One arginine stands out on the patch of target surface explored here: it carries the only positive charge among mostly small, polar and aromatic neighbors. The protein is the RNA 2',3'-cyclic phosphodiesterase from Calditerrivibrio nitroreducens, and the binder is a nanobody. Both the structures and the binding effects described below are computed predictions; none has been measured.

Target sequence: MRSFIALDLKEDNKKSILNYVSGFRGILVGKFIPESQLHSTLFFFEDFKGNLNDLKAFFKEVAFSPFDLEITGFDYFSFKDNPTILFLKYKTQRLYDYYKHLKDFLDRYKISYDKKPFKEHITVCRIKKVDDLDLFRRRILSANETFFPVTITVPSISFYRSKLMSSGPVYEKLFSLGGV

Starting nanobody sequence: QVQLVESGGGSVQAGGSLRLSCAASGKFLRPITMGWFRQAPGKEREGVAALSPNITPNYYADSVKGRFTVSLDNAKNTVYLQMNSLKPEDTALYYCAAQVLVRTSDGIGILENYWGQGTQVTVSA

The arginine is R139. It sits on a helical part of the site with S142, A143, E145 and T146. Another helical stretch supplies S16, N19, Y20, S22, G23 and F24, while F147, F148 and P149 lie in a loop that leads to the strand residue V150. The patch therefore offers greasy surface, hydrogen-bonding groups and one charge of each sign.

The binder reaches it mainly through its three variable loops, CDR1, CDR2 and CDR3. Residues are numbered sequentially along each chain, not by an antibody scheme. The starting sequence has no reliable predicted placement on the target, so its contacts cannot be described. Each trial edits the parent sequence, meaning the best design so far.

## Trial 1: Q99L

Q99L, an edit early in CDR3, is predicted to improve binding, and it is carried forward. There is no trustworthy earlier contact for Q99. In the new model, L99 rests against the target's A143. A plausible reason is that leucine, being nonpolar, suits the alanine better than a polar glutamine does.

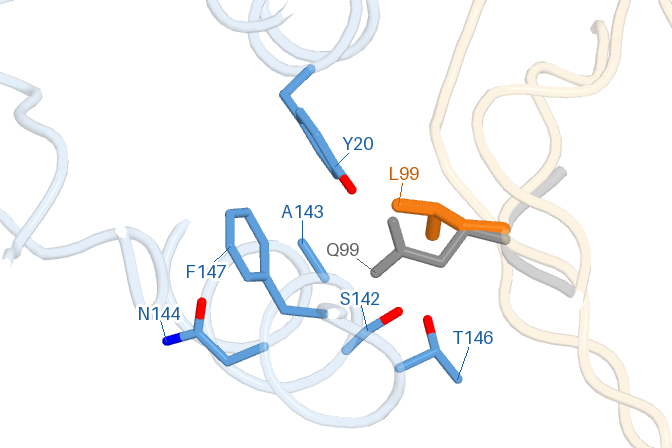
Q99L in close-up, with the old side chain in gray, the new one in orange and target residues, including Y20, S142 and A143, in blue. Dashes in these pictures mark polar contacts in a single prediction; the text goes by what most predictions agree on, which may be fewer bonds.

## Trial 2: N113L

N113L, near the end of CDR3, is predicted to impair binding severely, so N113 stays. In the parent sequence, N113 hydrogen-bonds to the target's S142, E145 and T146 and also lies against S142 and T146. With leucine, the model no longer places the binder reliably. The likely problem is polarity: leucine's side chain cannot form hydrogen bonds, and this corner of the target is rich in partners for them.

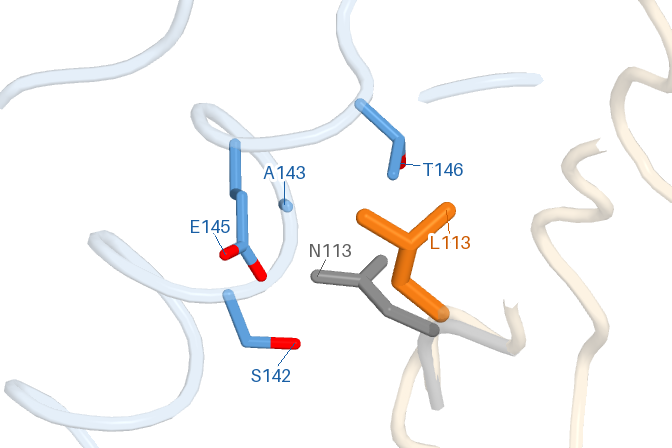
N113L in close-up, with the variant laid onto the earlier design's pose, near target residues S142, A143, E145 and T146.

## Trial 3: S52I, P53S and N54G

S52I, P53S and N54G, three neighboring edits in CDR2, are together predicted to boost binding, and all three join the parent sequence. Before, S52 only grazes the target's N19 and Y20, while P53 and N54 make no steady contact. Afterward, I52 nestles against Y20 and V150, and the backbones of S53 and G54 hydrogen-bond to N19 and S16 respectively.

Other contacts shift too. The binder's I55 moves from N19 to V150 and L99 gains Y20, but R30 and I32 lose hydrogen bonds to N19. The greasy isoleucine plausibly suits Y20 and V150, though the trial cannot divide the credit among the three edits.

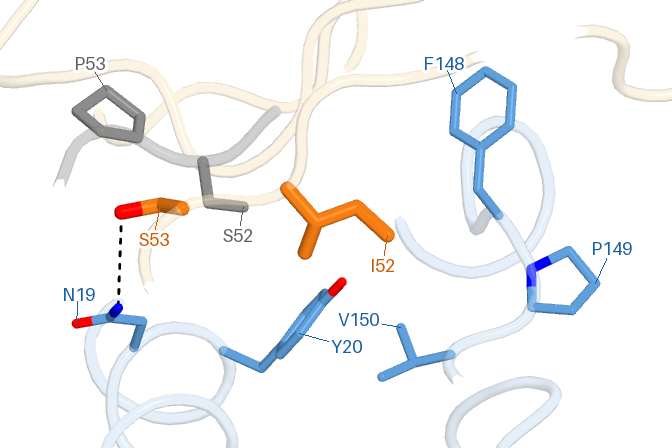
S52I and P53S in close-up, near target residues N19, Y20, F148, P149 and V150.

## Trial 4: T33I, I55Q and G109Q

T33I in CDR1, I55Q in CDR2 and G109Q in CDR3 leave predicted binding about the same as a set, and none is kept. I33 adds contact with the target's Y20 to the contact with F148 that T33 already has. Q55 gains a hydrogen bond to S16 and stays against V150. Q109, like G109, sits only at the fringe, near G23 and G26.

Meanwhile, the backbone hydrogen bond from G54 to S16 disappears. Gains and losses may roughly cancel, but the individual effects remain unknown.

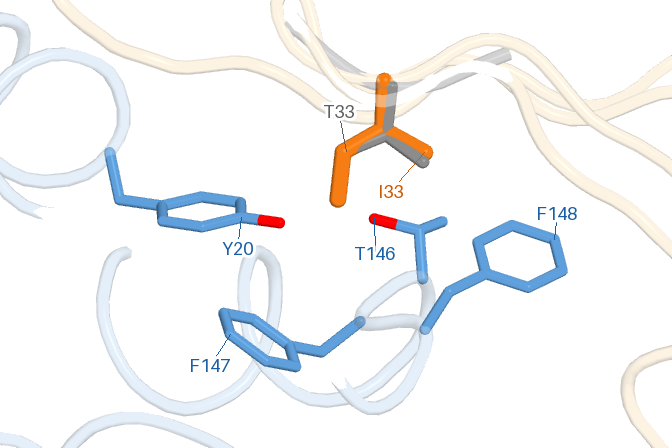
T33I in close-up, near target residues Y20, T146, F147 and F148.

## Trial 5: G54H, G109Q and L111V

G54H in CDR2, with G109Q and L111V in CDR3, is predicted to impair binding severely, and the parent sequence stands. There, G54 hydrogen-bonds through its backbone to the target's S16, L111 sits against G23, and G109 lightly meets S22 and G23. The variant loses its reliable placement, so its new contacts cannot be read.

Valine is smaller than leucine and may fill the space by G23 less well. That is only one possible contributor, since the three edits are not separated.

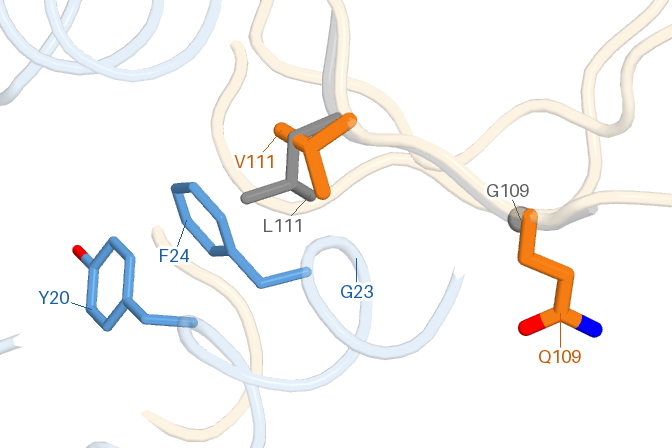
L111V and G109Q in close-up, near target residues Y20, G23 and F24.

## Trial 6: G109A

G109A, a single edit in CDR3, is predicted to improve binding, and A109 enters the parent sequence. Yet the contacts hardly change: G109 and A109 both make only light contact with the target's S22 and G23. The interface does not explain the gain. Alanine generally makes a backbone less flexible than glycine does, so a steadier loop is a reasonable guess.

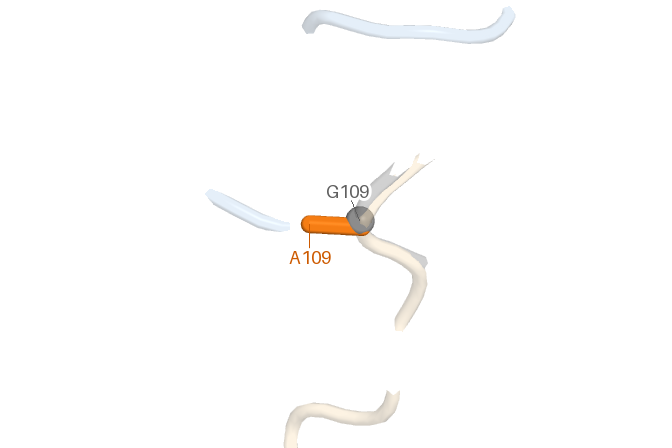
G109A in close-up, with no target residue close enough to be drawn.

## Trial 7: I108W

I108W, next door in CDR3, is predicted to diminish binding greatly, so I108 remains. Both the isoleucine and the tryptophan lie against the target's G26, so the local contact survives. What disappears is the contact between the binder's L99 and the target's Y20. Tryptophan is much larger than isoleucine, and its bulk may disturb how the rest of the loop settles.

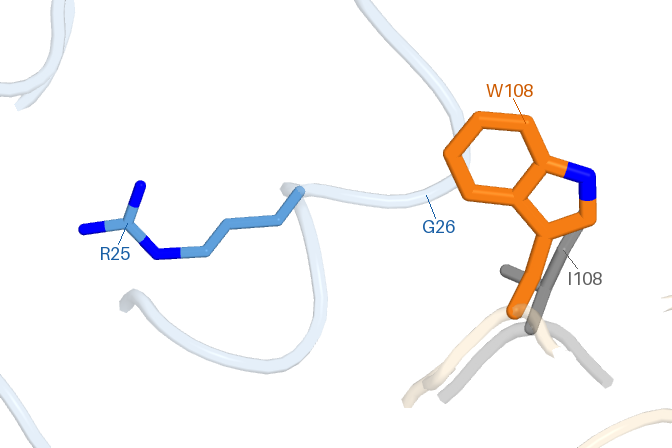
I108W in close-up, near target residues R25 and G26.

## Trial 8: I55Q, A109D and N113G

I55Q in CDR2, with A109D and N113G in CDR3, is predicted to boost binding as a set, and all three edits are carried forward. I55 lies against the target's S16 and V150, whereas Q55 has no steady contact. D109 stays as lightly placed near S22 and G23 as A109 was.

At position 113, the asparagine's contacts with S142, T146 and E145 give way to a hydrogen bond from the glycine's backbone to S142. Glycine has no side chain to crowd this polar corner, which may help it fit. The contacts do not show which edit drives the overall gain.

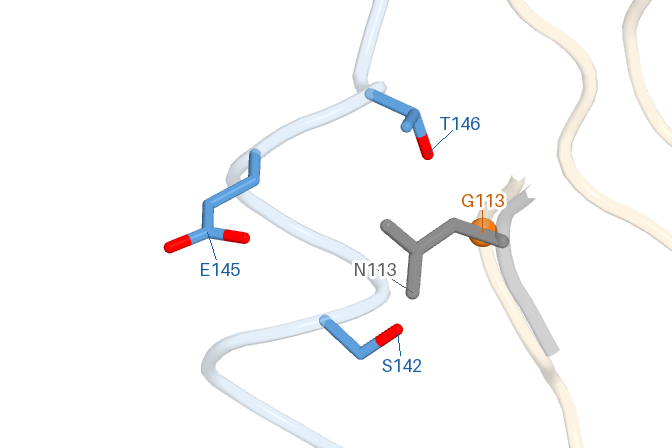
N113G in close-up, near target residues S142, E145 and T146.

## Trial 9: E112W

E112W, in CDR3, is predicted to impair binding, and E112 is retained. In the parent sequence, this glutamate forms a salt bridge with the target's R139. W112 instead lies against R139 and S142. The new surface contact apparently does not make up for the lost pairing of opposite charges.

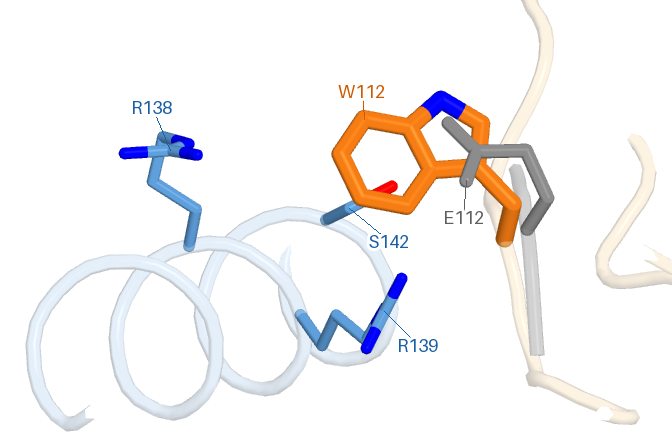
E112W in close-up, near target residues R138, R139 and S142.

## Trial 10: A50M, Q55R and T56Q

A50M, Q55R and T56Q, all in CDR2, are together predicted to diminish binding greatly, and none is adopted. In the parent sequence, A50 touches the target's F148, while Q55 and T56 have no steady partner. The variant has no dependable placement.

Methionine is far larger than alanine and may not fit against F148. Because the edits arrive together, the blame cannot be assigned.

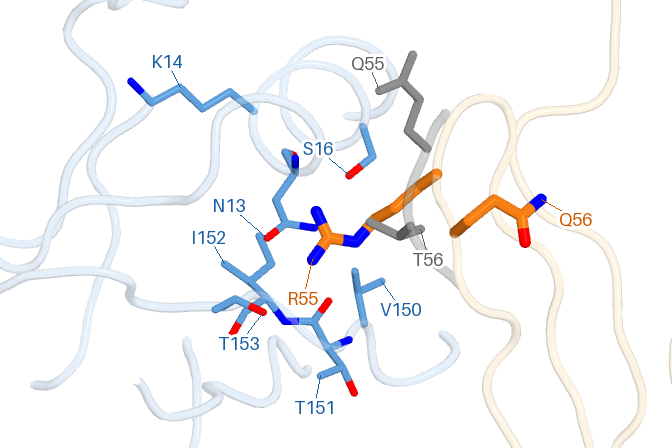
Q55R and T56Q in close-up, with the variant laid onto the earlier design's pose, near target residues including S16, V150 and T151.

## Trial 11: E112Q

E112Q, a second edit at this CDR3 position, leaves predicted binding essentially unchanged, so the parent sequence keeps E112. The salt bridge to the target's R139 is replaced by hydrogen bonds to R139 and S142, and the binder's L111 gains contact with F74. Glutamine has no charge but is still polar, which may be enough to keep a useful link to the arginine.

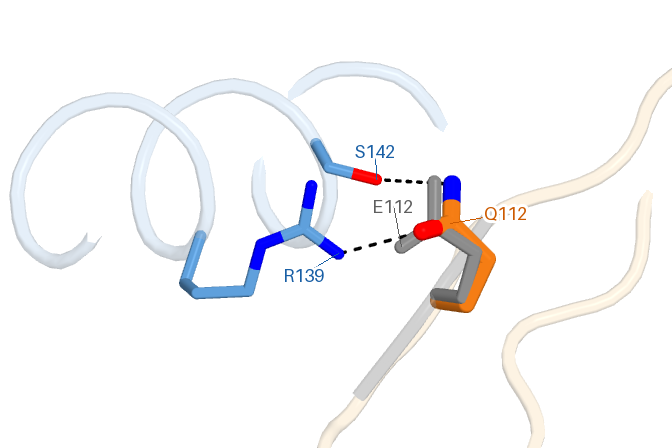
E112Q in close-up, near target residues R139 and S142.

## Trial 12: Y114T

Y114T, at the end of CDR3, is predicted to impair binding, and Y114 stays in place. Tyrosine and threonine both come only lightly near the target's T146, so direct contact at this position explains little. The model also loses the salt bridge between the binder's E112 and the target's R139. Threonine is much smaller than tyrosine, and the loop may be less well supported without the larger ring.

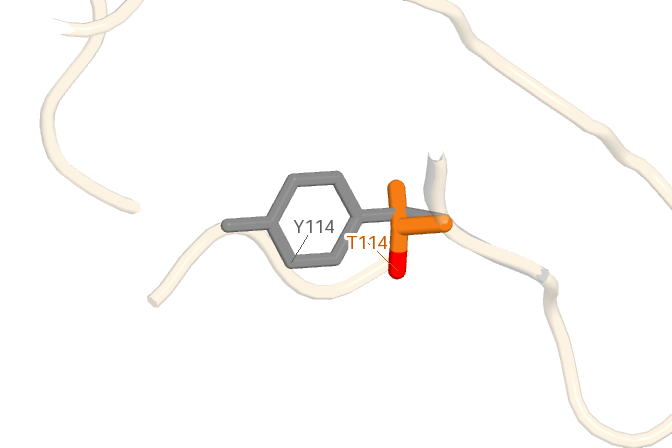
Y114T in close-up, with no target residue close enough to be drawn.

## Trial 13: Q55M, T56V and Y114F

Q55M and T56V in CDR2, with Y114F in CDR3, are predicted to diminish binding greatly as a set, so all three are set aside. M55 actually gains contact with the target's S16 and V150, where Q55 has none. V56 is as unattached as T56, and F114 remains only lightly near T146. The listed contacts do not explain the size of the loss, and the trial does not show which edit causes it.

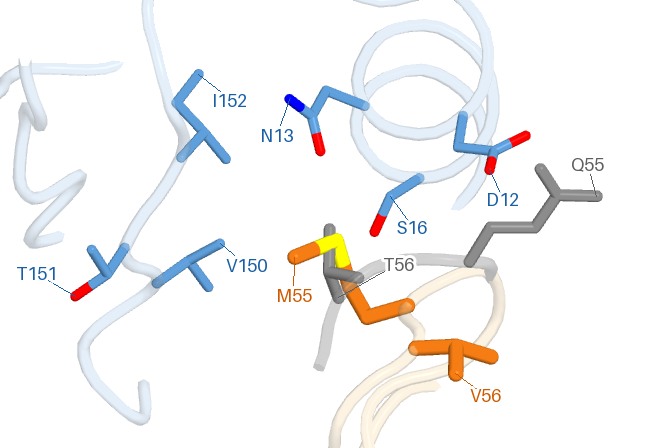
Q55M and T56V in close-up, near target residues including S16, V150 and T151.

## Trial 14: G54T

G54T, a single CDR2 edit, makes little difference to predicted binding, and G54 is kept. The glycine only brushes the target's S16 and N19, and the threonine has no steady contact. Nearby, the binder's S53 and T56 gain hydrogen bonds to S16, while L111 reaches F74. These gains may offset what is lost at position 54.

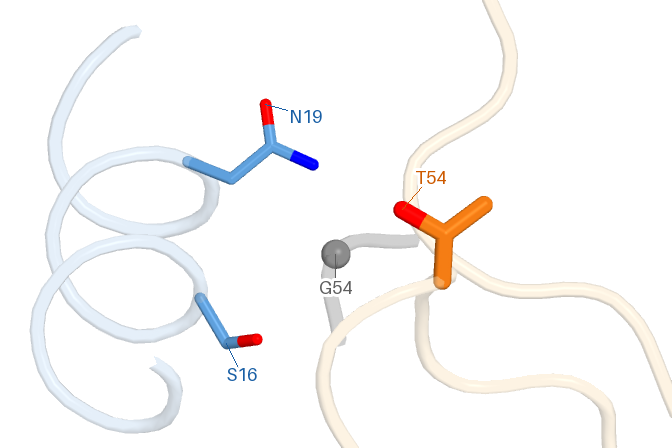
G54T in close-up, near target residues S16 and N19.

## Trial 15: I52F, L99V and I108L

I52F in CDR2, with L99V and I108L in CDR3, is predicted to impair binding severely, and the parent sequence is unchanged. There, I52 lies against the target's Y20 and V150, L99 against Y20 and A143, and I108 against G26. The variant's placement is unreliable.

All three replacements are still nonpolar, so greasiness alone is evidently not enough. Side-chain size and shape may matter as well, though the edits cannot be judged separately.

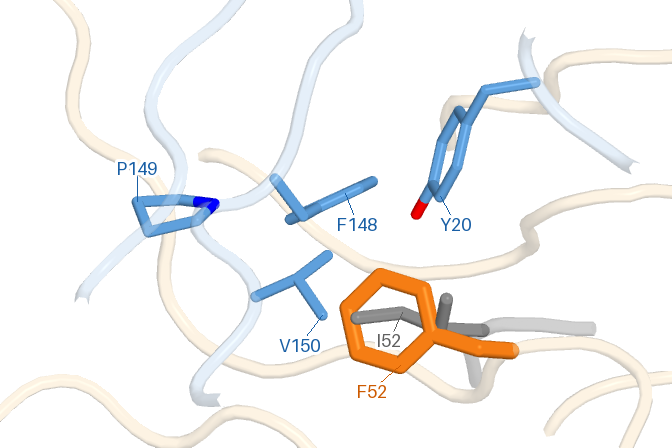
I52F in close-up, near target residues Y20, F148, P149 and V150.

## The final design

The best design is the one formed in trial 8. It differs from the start by S52I, P53S, N54G, I55Q, Q99L, G109D and N113G. It is predicted to bind far better than the starting sequence, with moderate confidence in the modelled interface.

Final nanobody sequence: QVQLVESGGGSVQAGGSLRLSCAASGKFLRPITMGWFRQAPGKEREGVAALISGQTPNYYADSVKGRFTVSLDNAKNTVYLQMNSLKPEDTALYYCAALVLVRTSDGIDILEGYWGQGTQVTVSA

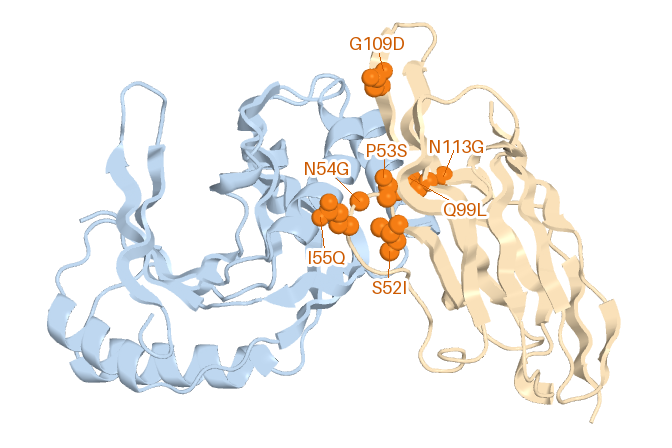
The whole final complex, with the target in pale blue, the binder in pale orange and the side chains that differ from the start as orange spheres.

## What this target wants from a binder

The predictions favor a nonpolar core around the target's Y20. The binder's L99 touches Y20 and A143, I52 touches Y20 and V150, and L111 touches Y20, G23 and F24. Leucine at 99 has the clearest support, from a single edit. The cases for isoleucine at 52 and leucine at 111 rest on combined edits. At 108, isoleucine is favored beside G26, and tryptophan is a predicted liability.

Around R139, the predictions favor a polar side chain at position 112. Glutamate and glutamine score about equally, so a negative charge is not strictly required, but tryptophan is worse. Near S142, position 113 should preserve hydrogen bonding: asparagine and glycine are both workable, while leucine is a poor choice.

Some positions matter without much direct contact. Alanine is favored over glycine at 109, and aspartate is acceptable there within a successful set. At 114, tyrosine is favored over threonine. At 54, glycine and threonine are about equal. At 55, glutamine appears in the final design with no steady contact, so filling that spot with a greasy or charged side chain is not clearly useful. Small A50 beside F148 is a sensible residue to leave alone, although its only test came with other edits.

The broad lesson is to match greasy side chains of the right size to Y20 and its neighbors, keep polar partners near R139 and S142, and avoid adding bulk simply to gain contact.